The target is acetate--CoA ligase [ADP-forming] II subunit alpha, from Archaea.

Target sequence: MNVAVIGASADRKKYGNKAVRAWIAAGHSVYPVNPKENEIEGIRCYKSISEIPVNVDVATLYLPPSAAVLALDQIAEKKVGLVYVNPGVESPELSAKGKTLKLRLINACSILAAGQDPEKL

Starting binder: MKPFSELSTEEQYEAMQSLPATRAQVEGLRRMREKNGGYPNYDGDEASEESKKSFERALKENEERLARLEQ

The two are predicted to dock like this:
């Protein structure tokens, strides 16, 4: 599947970097998103999910709660099938907006969901 | 029975509601808080209070789900 890592990081100690590596190891095509980066882990990094040139099946959010609420509009426009809301990203506002936009949200760590250990990444 | 790499978005959504997945989330989130450098941070060197409260809500939600599934 095509996986967008929104809030991806060039810092290998951060979960937004570990997620890029975890979803690659899980056998998916990964599209990092961070407006401040051109490349992450040797992969082109996009400024927004809208710039990804393919359909996005999964989005995984690594943003503070207020920024995540703002990101949902473009995620809905991209017609993403599933959104992982990682720990520290969730808010009541995010959940309510996701329902309004008819997005499928999961409050879960997507690295653990992929069967990966964050300590080993 | 399918490897994670073969799950559709609908299958992932369903699988994440299961007892094994919920248990893994609870155990993993507790470890993150306790051992893996504390709360995740997404906007600097330390997690904001907003993100810490968010983390605790997510953990509580998963713990409540686990309790229901184990009954």
């Amino acid at each position: 599947m095509n996986v967008a890592v929104i809030g991806a990081s060039a810092d290998r100690k951060k979960y937004g970097n570990k997620a890029v590596r975890a979803w690659i190891a899980a056998g998916h095509s990964v599209y990092p998103v961070n407006p401040k980066e051109n490349e992450i882990e040797g992969i082109r990094c996009y400024k927004s999910i809208s710039e990804i040139p393919v359909n996005v099946d999964v989005a995984t959010l690594y943003l503070p709660p207020s920024a995540a609420v703002l990101a949902l509009d473009q995620i809905a426009e991209k017609k993403v099938g599933l959104v992982y809301v990682n720990p520290g990203v969730e808010s009541p506002e995010l959940s309510a907006k996701g329902k309004t936009l008819k997005l499928r949200l999961i409050n879960a760590c997507s690295i653990l969901a992929a069967g990966q250990d964050p300590e080993k990444l | 029975m399918k490897p994670f790499s073969e799950l559709s978005t609908e299958e992932q959504y369903e699988a994440m509601q299961s007892l094994p997945a919920t248990r893994a989330q609870v155990e993993g989130l507790r470890r993150m808080r306790e051992k893996n450098g504390g709360y995740p941070n997404y906007d600097g060197d330390e997690a904001s209070e907003e993100s810490k409260k968010s983390f605790e809500r997510a953990l509580k939600e998963n713990e409540e789900r686990l309790a229901r599934l184990e009954q």

Every structure and change in binding here is a prediction, not a measurement.

Could you tell me whether the binder mutation Asn62His improves predicted affinity?

Result: Yes, predicted affinity improves. In the binder's third helix, Asn62 only grazes the target's Asn107. Histidine hydrogen-bonds to that residue's backbone and rests against neighboring Ala108, so it may simply fit the spot better. This design becomes the parent, the best so far and the base for the next step.

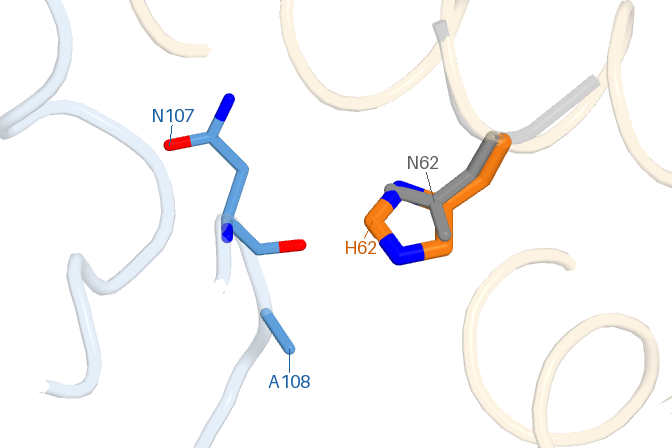
Asn62His beside Asn107 and Ala108, with the old side chain gray, the new one orange and target residues blue. Dashes in these pictures mark polar contacts in a single prediction; a bond that most other predictions lack is treated as absent in the text.

Where does Phe4Leu + Leu29Tyr belong: stronger binder, weaker binder or no change?

Result: Stronger binder, as modelled. In the opening loop, Phe4 lies against the target's Trp23, Ala26, Ala113 and Ala114. Leucine instead makes a backbone-to-backbone hydrogen bond with Ala113, while binder Pro3 and Ser5 pick up contacts nearby. In the second helix, tyrosine takes over leucine's contact with target Pro87. Either mutation could be responsible, and both are carried forward.

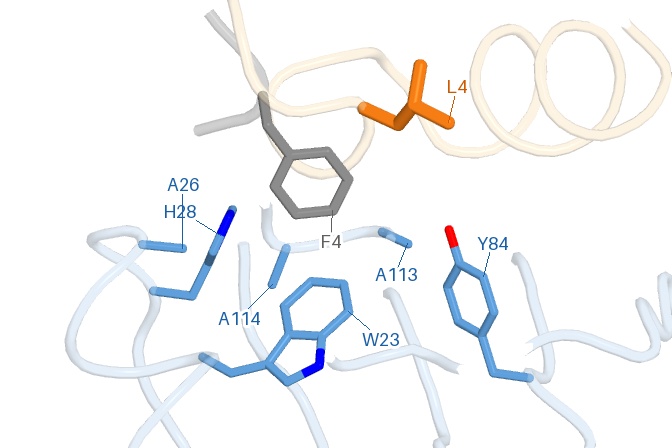
Phe4Leu, with target Trp23, Ala26, Ala113 and Ala114.

Does Met16Ala + His62Phe sacrifice predicted binding strength?

Result: Yes, predicted strength is sacrificed. Ala16, in the first helix, still touches the target's Ile106. Phe62 leans on target Asn107 but cannot make histidine's hydrogen bond. This step alone cannot assign the blame, and the parent stays.

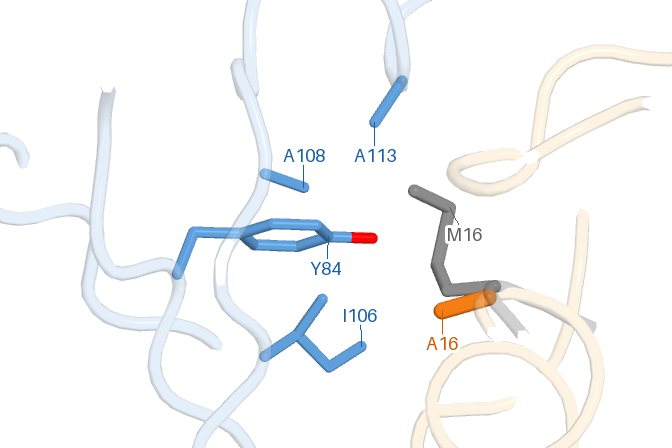
Met16Ala, with target Tyr84, Ile106 and Ala113.

Would you rate Tyr29Phe + Ser54Ala positive, negative or null for affinity?

Result: Negative, the prediction says. Each mutation removes a hydroxyl. Phe29 still meets the target's Pro87, but Ala54, in the third helix, loses serine's hydrogen bonds to the backbone of target Val89 and Glu90. That is a plausible cost, though the two effects are not separated.

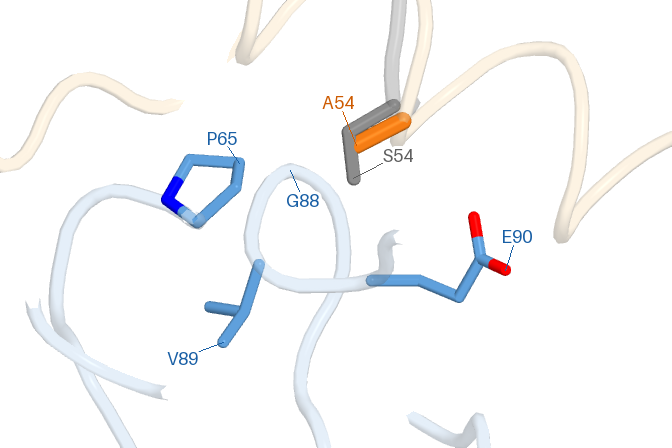
Ser54Ala, with target Gly88, Val89 and Glu90.

Is Asp43Phe + Ser54Asp neutral as far as binding goes?

Result: No, it is predicted to be detrimental. Binder loop position 43 makes only glancing contact with either side chain. Asp54 gives up serine's hydrogen bonds and sits against the target's Glu90, Ser91 and Pro92. Placing one acid beside another may contribute to the loss.

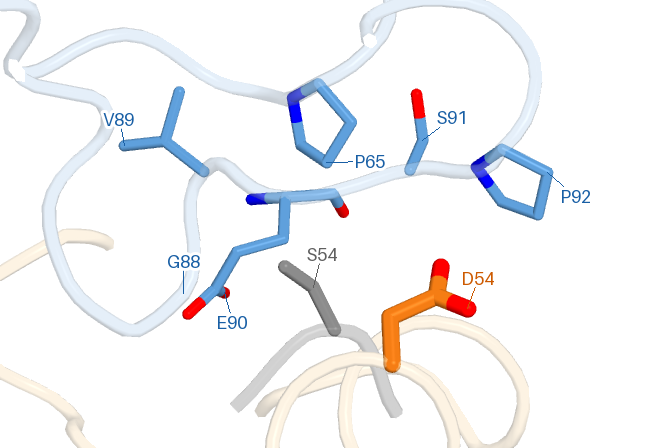
Ser54Asp, with target Glu90, Ser91 and Pro92.

Is predicted binding lower or higher after Tyr29Asp?

Result: Much lower in the model. Tyrosine covers the target's Pro87, which aspartate hardly reaches, and binder Met32 loses touch with target Cys109. A short, charged side chain seems a poor partner for proline's nonpolar ring.

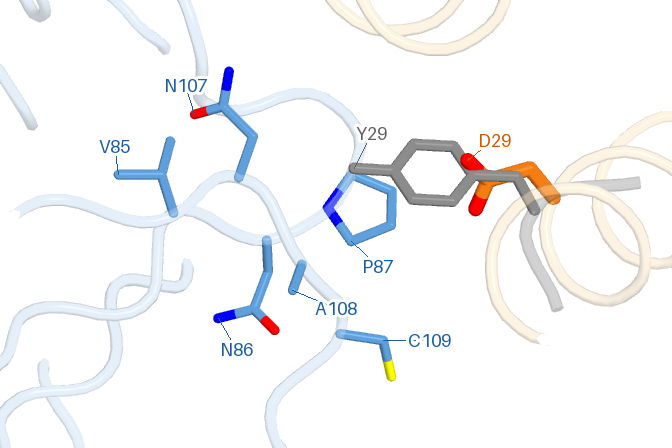
Tyr29Asp, with target Pro87 and Cys109.

Can you say whether Ser54Glu improves affinity?

Result: No, predicted affinity drops sharply. Glutamate lies against the target's Pro65 and Ser91, without serine's bonds to the Val89 and Glu90 backbone. Binder Ser51 also loses its hold on target Gly88. With this mutation isolated, and alanine and aspartate both in losing pairs, the site appears to want a small hydrogen-bond donor.

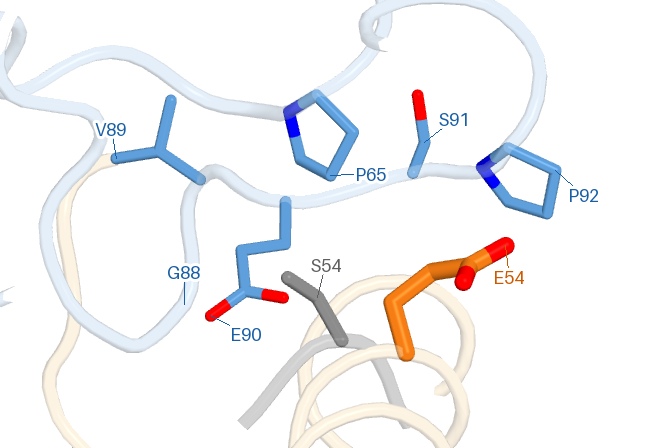
Ser54Glu, with target Pro65, Gly88, Val89, Glu90 and Ser91.

Which bin takes Lys35Arg: stronger, weaker or no change?

Result: No change is predicted. Both positive side chains, on the second helix, just brush the target's Glu119, so the swap probably has little to act on. The parent keeps lysine.

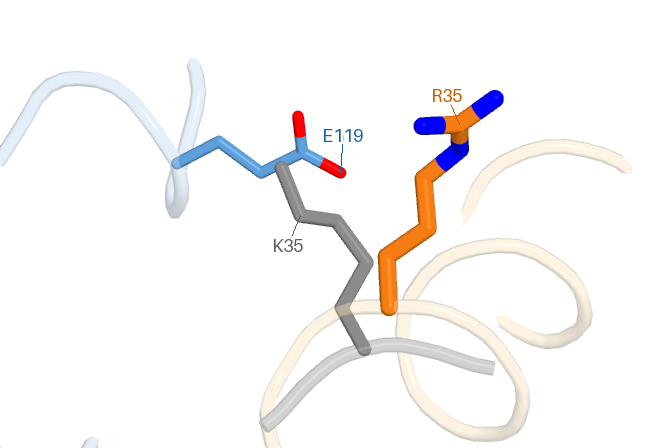
Lys35Arg, with target Glu119.

Does Met16Ala alone give up any binding strength?

Result: No, predicted strength improves. Alanine keeps the contact with the target's Ile106, and binder Leu4 now nestles against target Ala113. Trimming the side chain may let this end of the binder settle more comfortably. It also points to His62Phe as the liability in the earlier pair. Ala16 joins the parent.

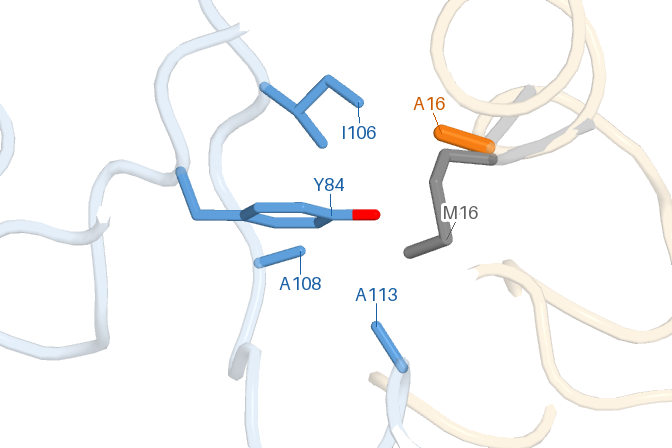
Met16Ala, with target Tyr84, Ile106 and Ala113.

How does Ala24Lys + Arg57Gln rate: positive, negative or null?

Result: Null, going by the prediction. Lys24, in the second helix, reaches the target's Leu112. Gln57, in the third, abandons arginine's salt bridge and hydrogen bond with target Glu90, but binder Tyr29, Ser54 and Ala58 gain contacts with that glutamate. Gains may offset losses, and neither mutation is kept.

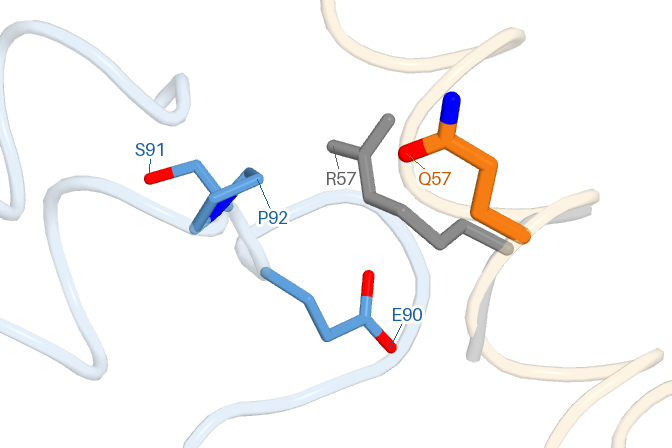
Arg57Gln, with target Glu90, Ser91 and Pro92.

Is Leu4Ser + Ser5Thr a neutral change?

Result: No, it is computed to be detrimental. Ser4 keeps the backbone bond to the target's Ala113 and adds another, but loses leucine's nonpolar contact. Thr5 touches only target His28, whereas serine also meets Trp23 and Ala114 and bonds through its backbone to His28 and Ala113. The loop seems less well seated, through either mutation or both.

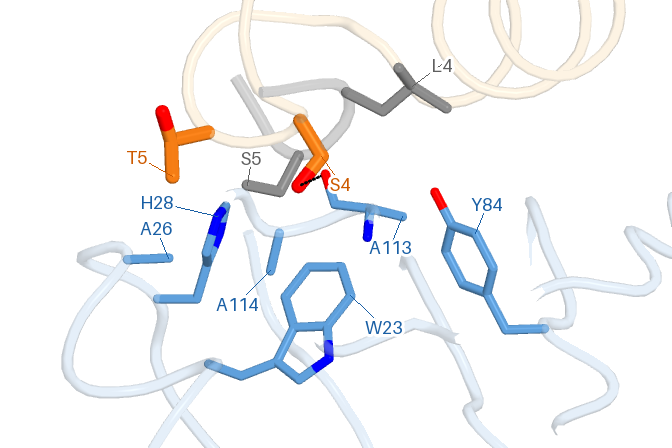
Leu4Ser + Ser5Thr, with target Trp23, His28, Ala113 and Ala114.

Does binding end up lower or higher with Gln12Val + Glu50Tyr?

Result: Far lower, as predicted by the model. Val12, in the first helix, still touches the target's Leu82 but cannot make glutamine's hydrogen bond to Tyr84. Tyr50, in the third, trades bonds to target Ser66 for one to Glu93. Binder Leu4 also leaves target Ala113. With several attachments disturbed, neither mutation can be singled out.

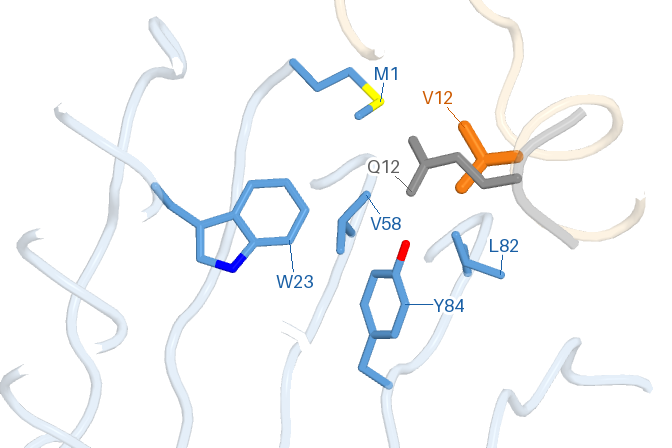
Gln12Val, with target Leu82 and Tyr84.

Would you tell me whether Tyr29Met improves affinity?

Result: No, predicted affinity drops. Methionine still reaches the target's Pro87, but binder Met32 and Pro40 no longer do. Tyrosine's broad, rigid ring may organize this cluster better than a flexible chain can.

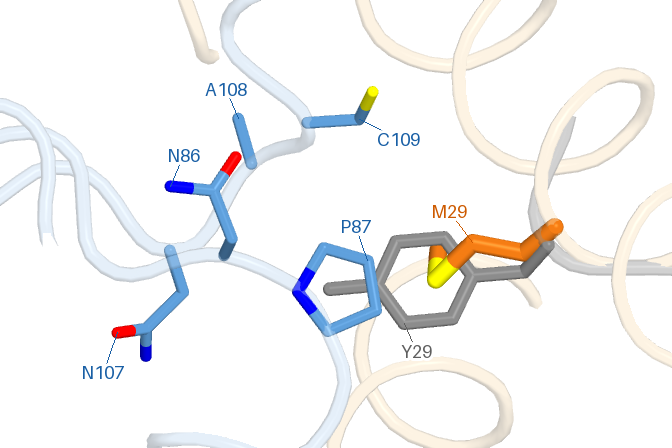
Tyr29Met, with target Asn86, Pro87 and Asn107.

How would you sort Ala16Asp: stronger, weaker or unchanged?

Result: Weaker, in the prediction. Aspartate keeps the contact with the target's Ile106 and even gains a hydrogen bond to Tyr84, yet binder Leu4 comes away from target Ala113. The new bond probably cannot pay for putting a charge against a largely nonpolar patch.

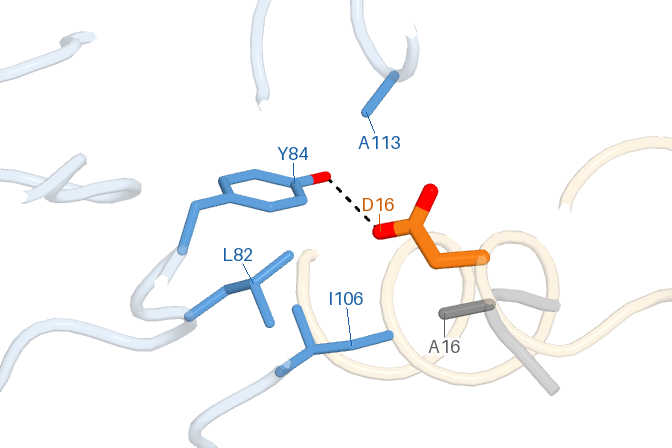
Ala16Asp, with target Tyr84, Ile106 and Ala113.

Is binding strength sacrificed by Thr9Val?

Result: No, predicted strength is preserved. On the first helix, valine keeps threonine's contacts with the target's Asp57 and Leu82 and adds Gly81. The two side chains have nearly the same shape, which may matter more here than the hydroxyl. Thr9 stays.

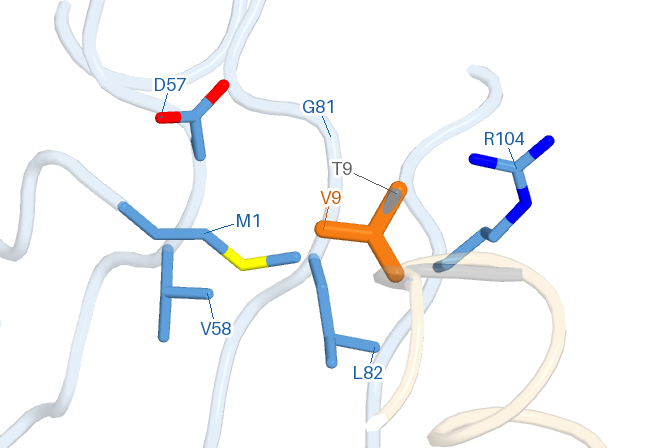
Thr9Val, with target Asp57, Gly81 and Leu82.

Positive, negative or null: what does Gln12Leu do for affinity?

Result: Negative, according to the model. Leucine touches the target's Met1 and Leu82 but forfeits the hydrogen bond to Tyr84, and binder Leu4 again slips off target Ala113. Valine shows the same losses, suggesting that glutamine's polar tip helps position this end of the binder.

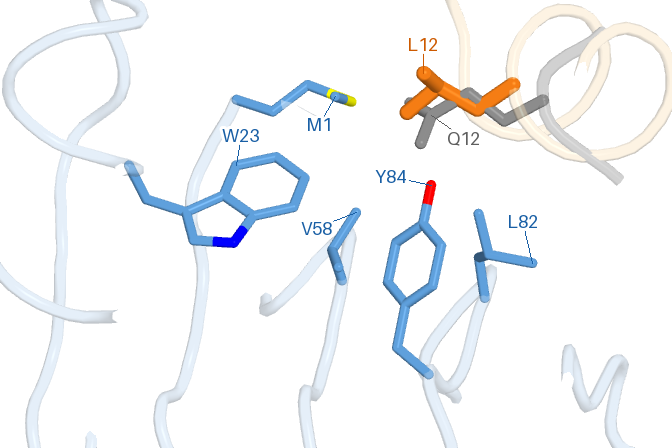
Gln12Leu, with target Met1, Leu82 and Tyr84.

Is Ser5Pro neutral for binding?

Result: No, it is predicted to be severely detrimental. Proline touches the target's Ala26, His28, Ala113 and Ala114 and keeps the bond to His28, but binder residues 4 and 5 both lose their backbone bonds to Ala113. Proline has no backbone NH to donate and stiffens the chain, which likely spoils that pairing.

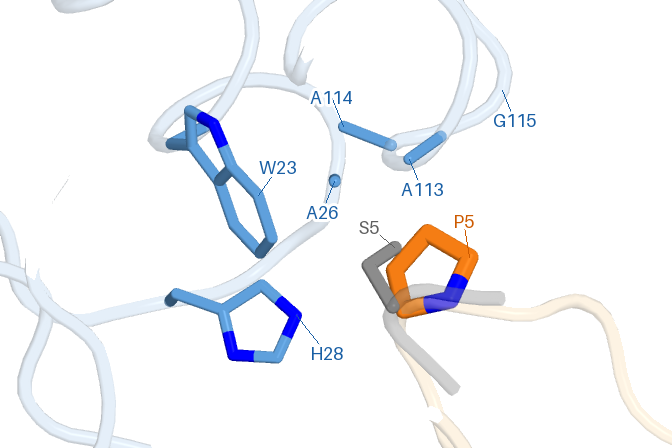
Ser5Pro, with target Ala26, His28, Ala113 and Ala114.

After His62Leu, is binding lower or higher?

Result: Neither; the prediction is essentially the same. Leucine barely meets the target's Asn107 and makes no hydrogen bond to it, so histidine's bond appears dispensable. The contacts do not explain why leucine holds up when asparagine and, apparently, phenylalanine do less well. His62 remains.

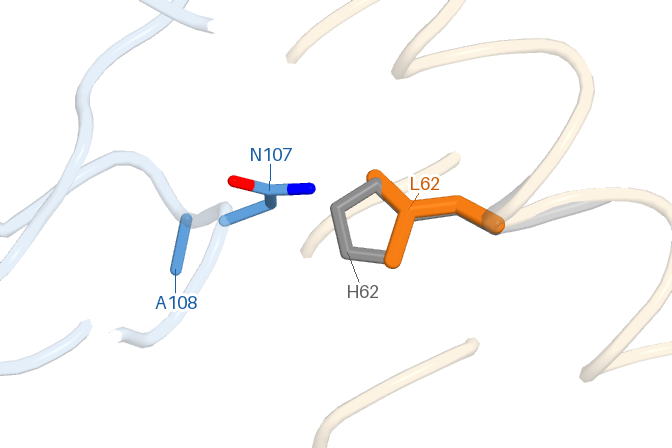
His62Leu, with target Asn107 and Ala108.

Could you say whether Gln12Val + Gln25Trp improves affinity?

Result: No, predicted affinity falls steeply. Val12 again lacks the bond to the target's Tyr84. In the second helix, Trp25 lies on target Ala108, Leu112 and Ala113 but loses glutamine's bond to the Cys109 backbone. Binder Met32 and Glu61 also lose contacts with target Cys109 and Asn107, respectively. The extra bulk may disturb the fit, though tryptophan is never tested alone.

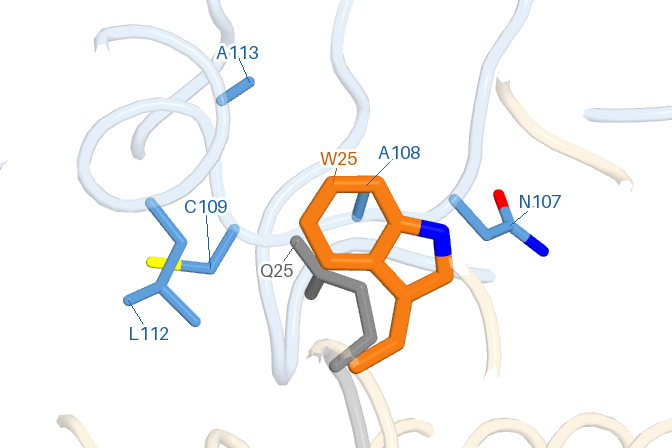
Gln25Trp, with target Ala108, Cys109, Leu112 and Ala113.

The best design overall carries Phe4Leu + Met16Ala + Leu29Tyr + Asn62His. It is predicted to bind far better than the starting binder, with a confidently modelled interface.

Final binder: MKPLSELSTEEQYEAAQSLPATRAQVEGYRRMREKNGGYPNYDGDEASEESKKSFERALKEHEERLARLEQ

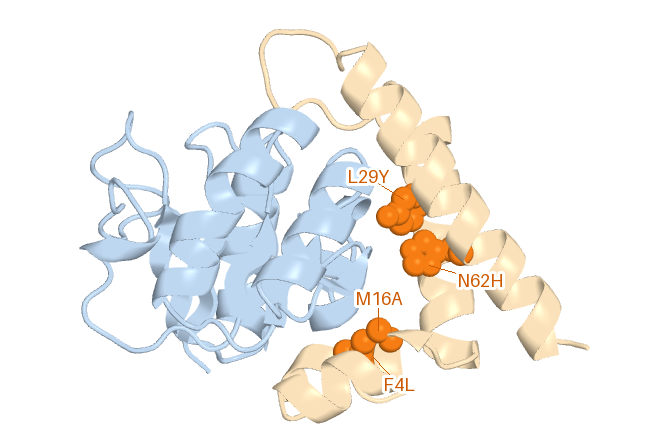
The final complex, with the target pale blue, the binder pale orange and side chains that differ from the start as orange spheres.

So what does this target want? At the binder's front end, the predictions favor a loop whose backbone can pair with target Ala113, as it does with Leu4 and Ser5. In the first helix, they favor Gln12 bonding to target Tyr84 and a small, uncharged Ala16 against target Ile106.

Around the target's loop from Pro87 to Glu90, they favor Tyr29 over the proline and Ser54 bonding to the backbone. Binder Met32, Pro40, Tyr42 and Phe55 also gather there, though they go untested. Gln25 bonds to the backbone of target Cys109, and histidine or leucine serves at binder position 62. Positions 9 and 35 tolerate the conservative swaps tried.

The predictions argue against proline at binder position 5, acids at 16, 29 or 54, and trading Gln12's hydrogen bond for a purely nonpolar side chain.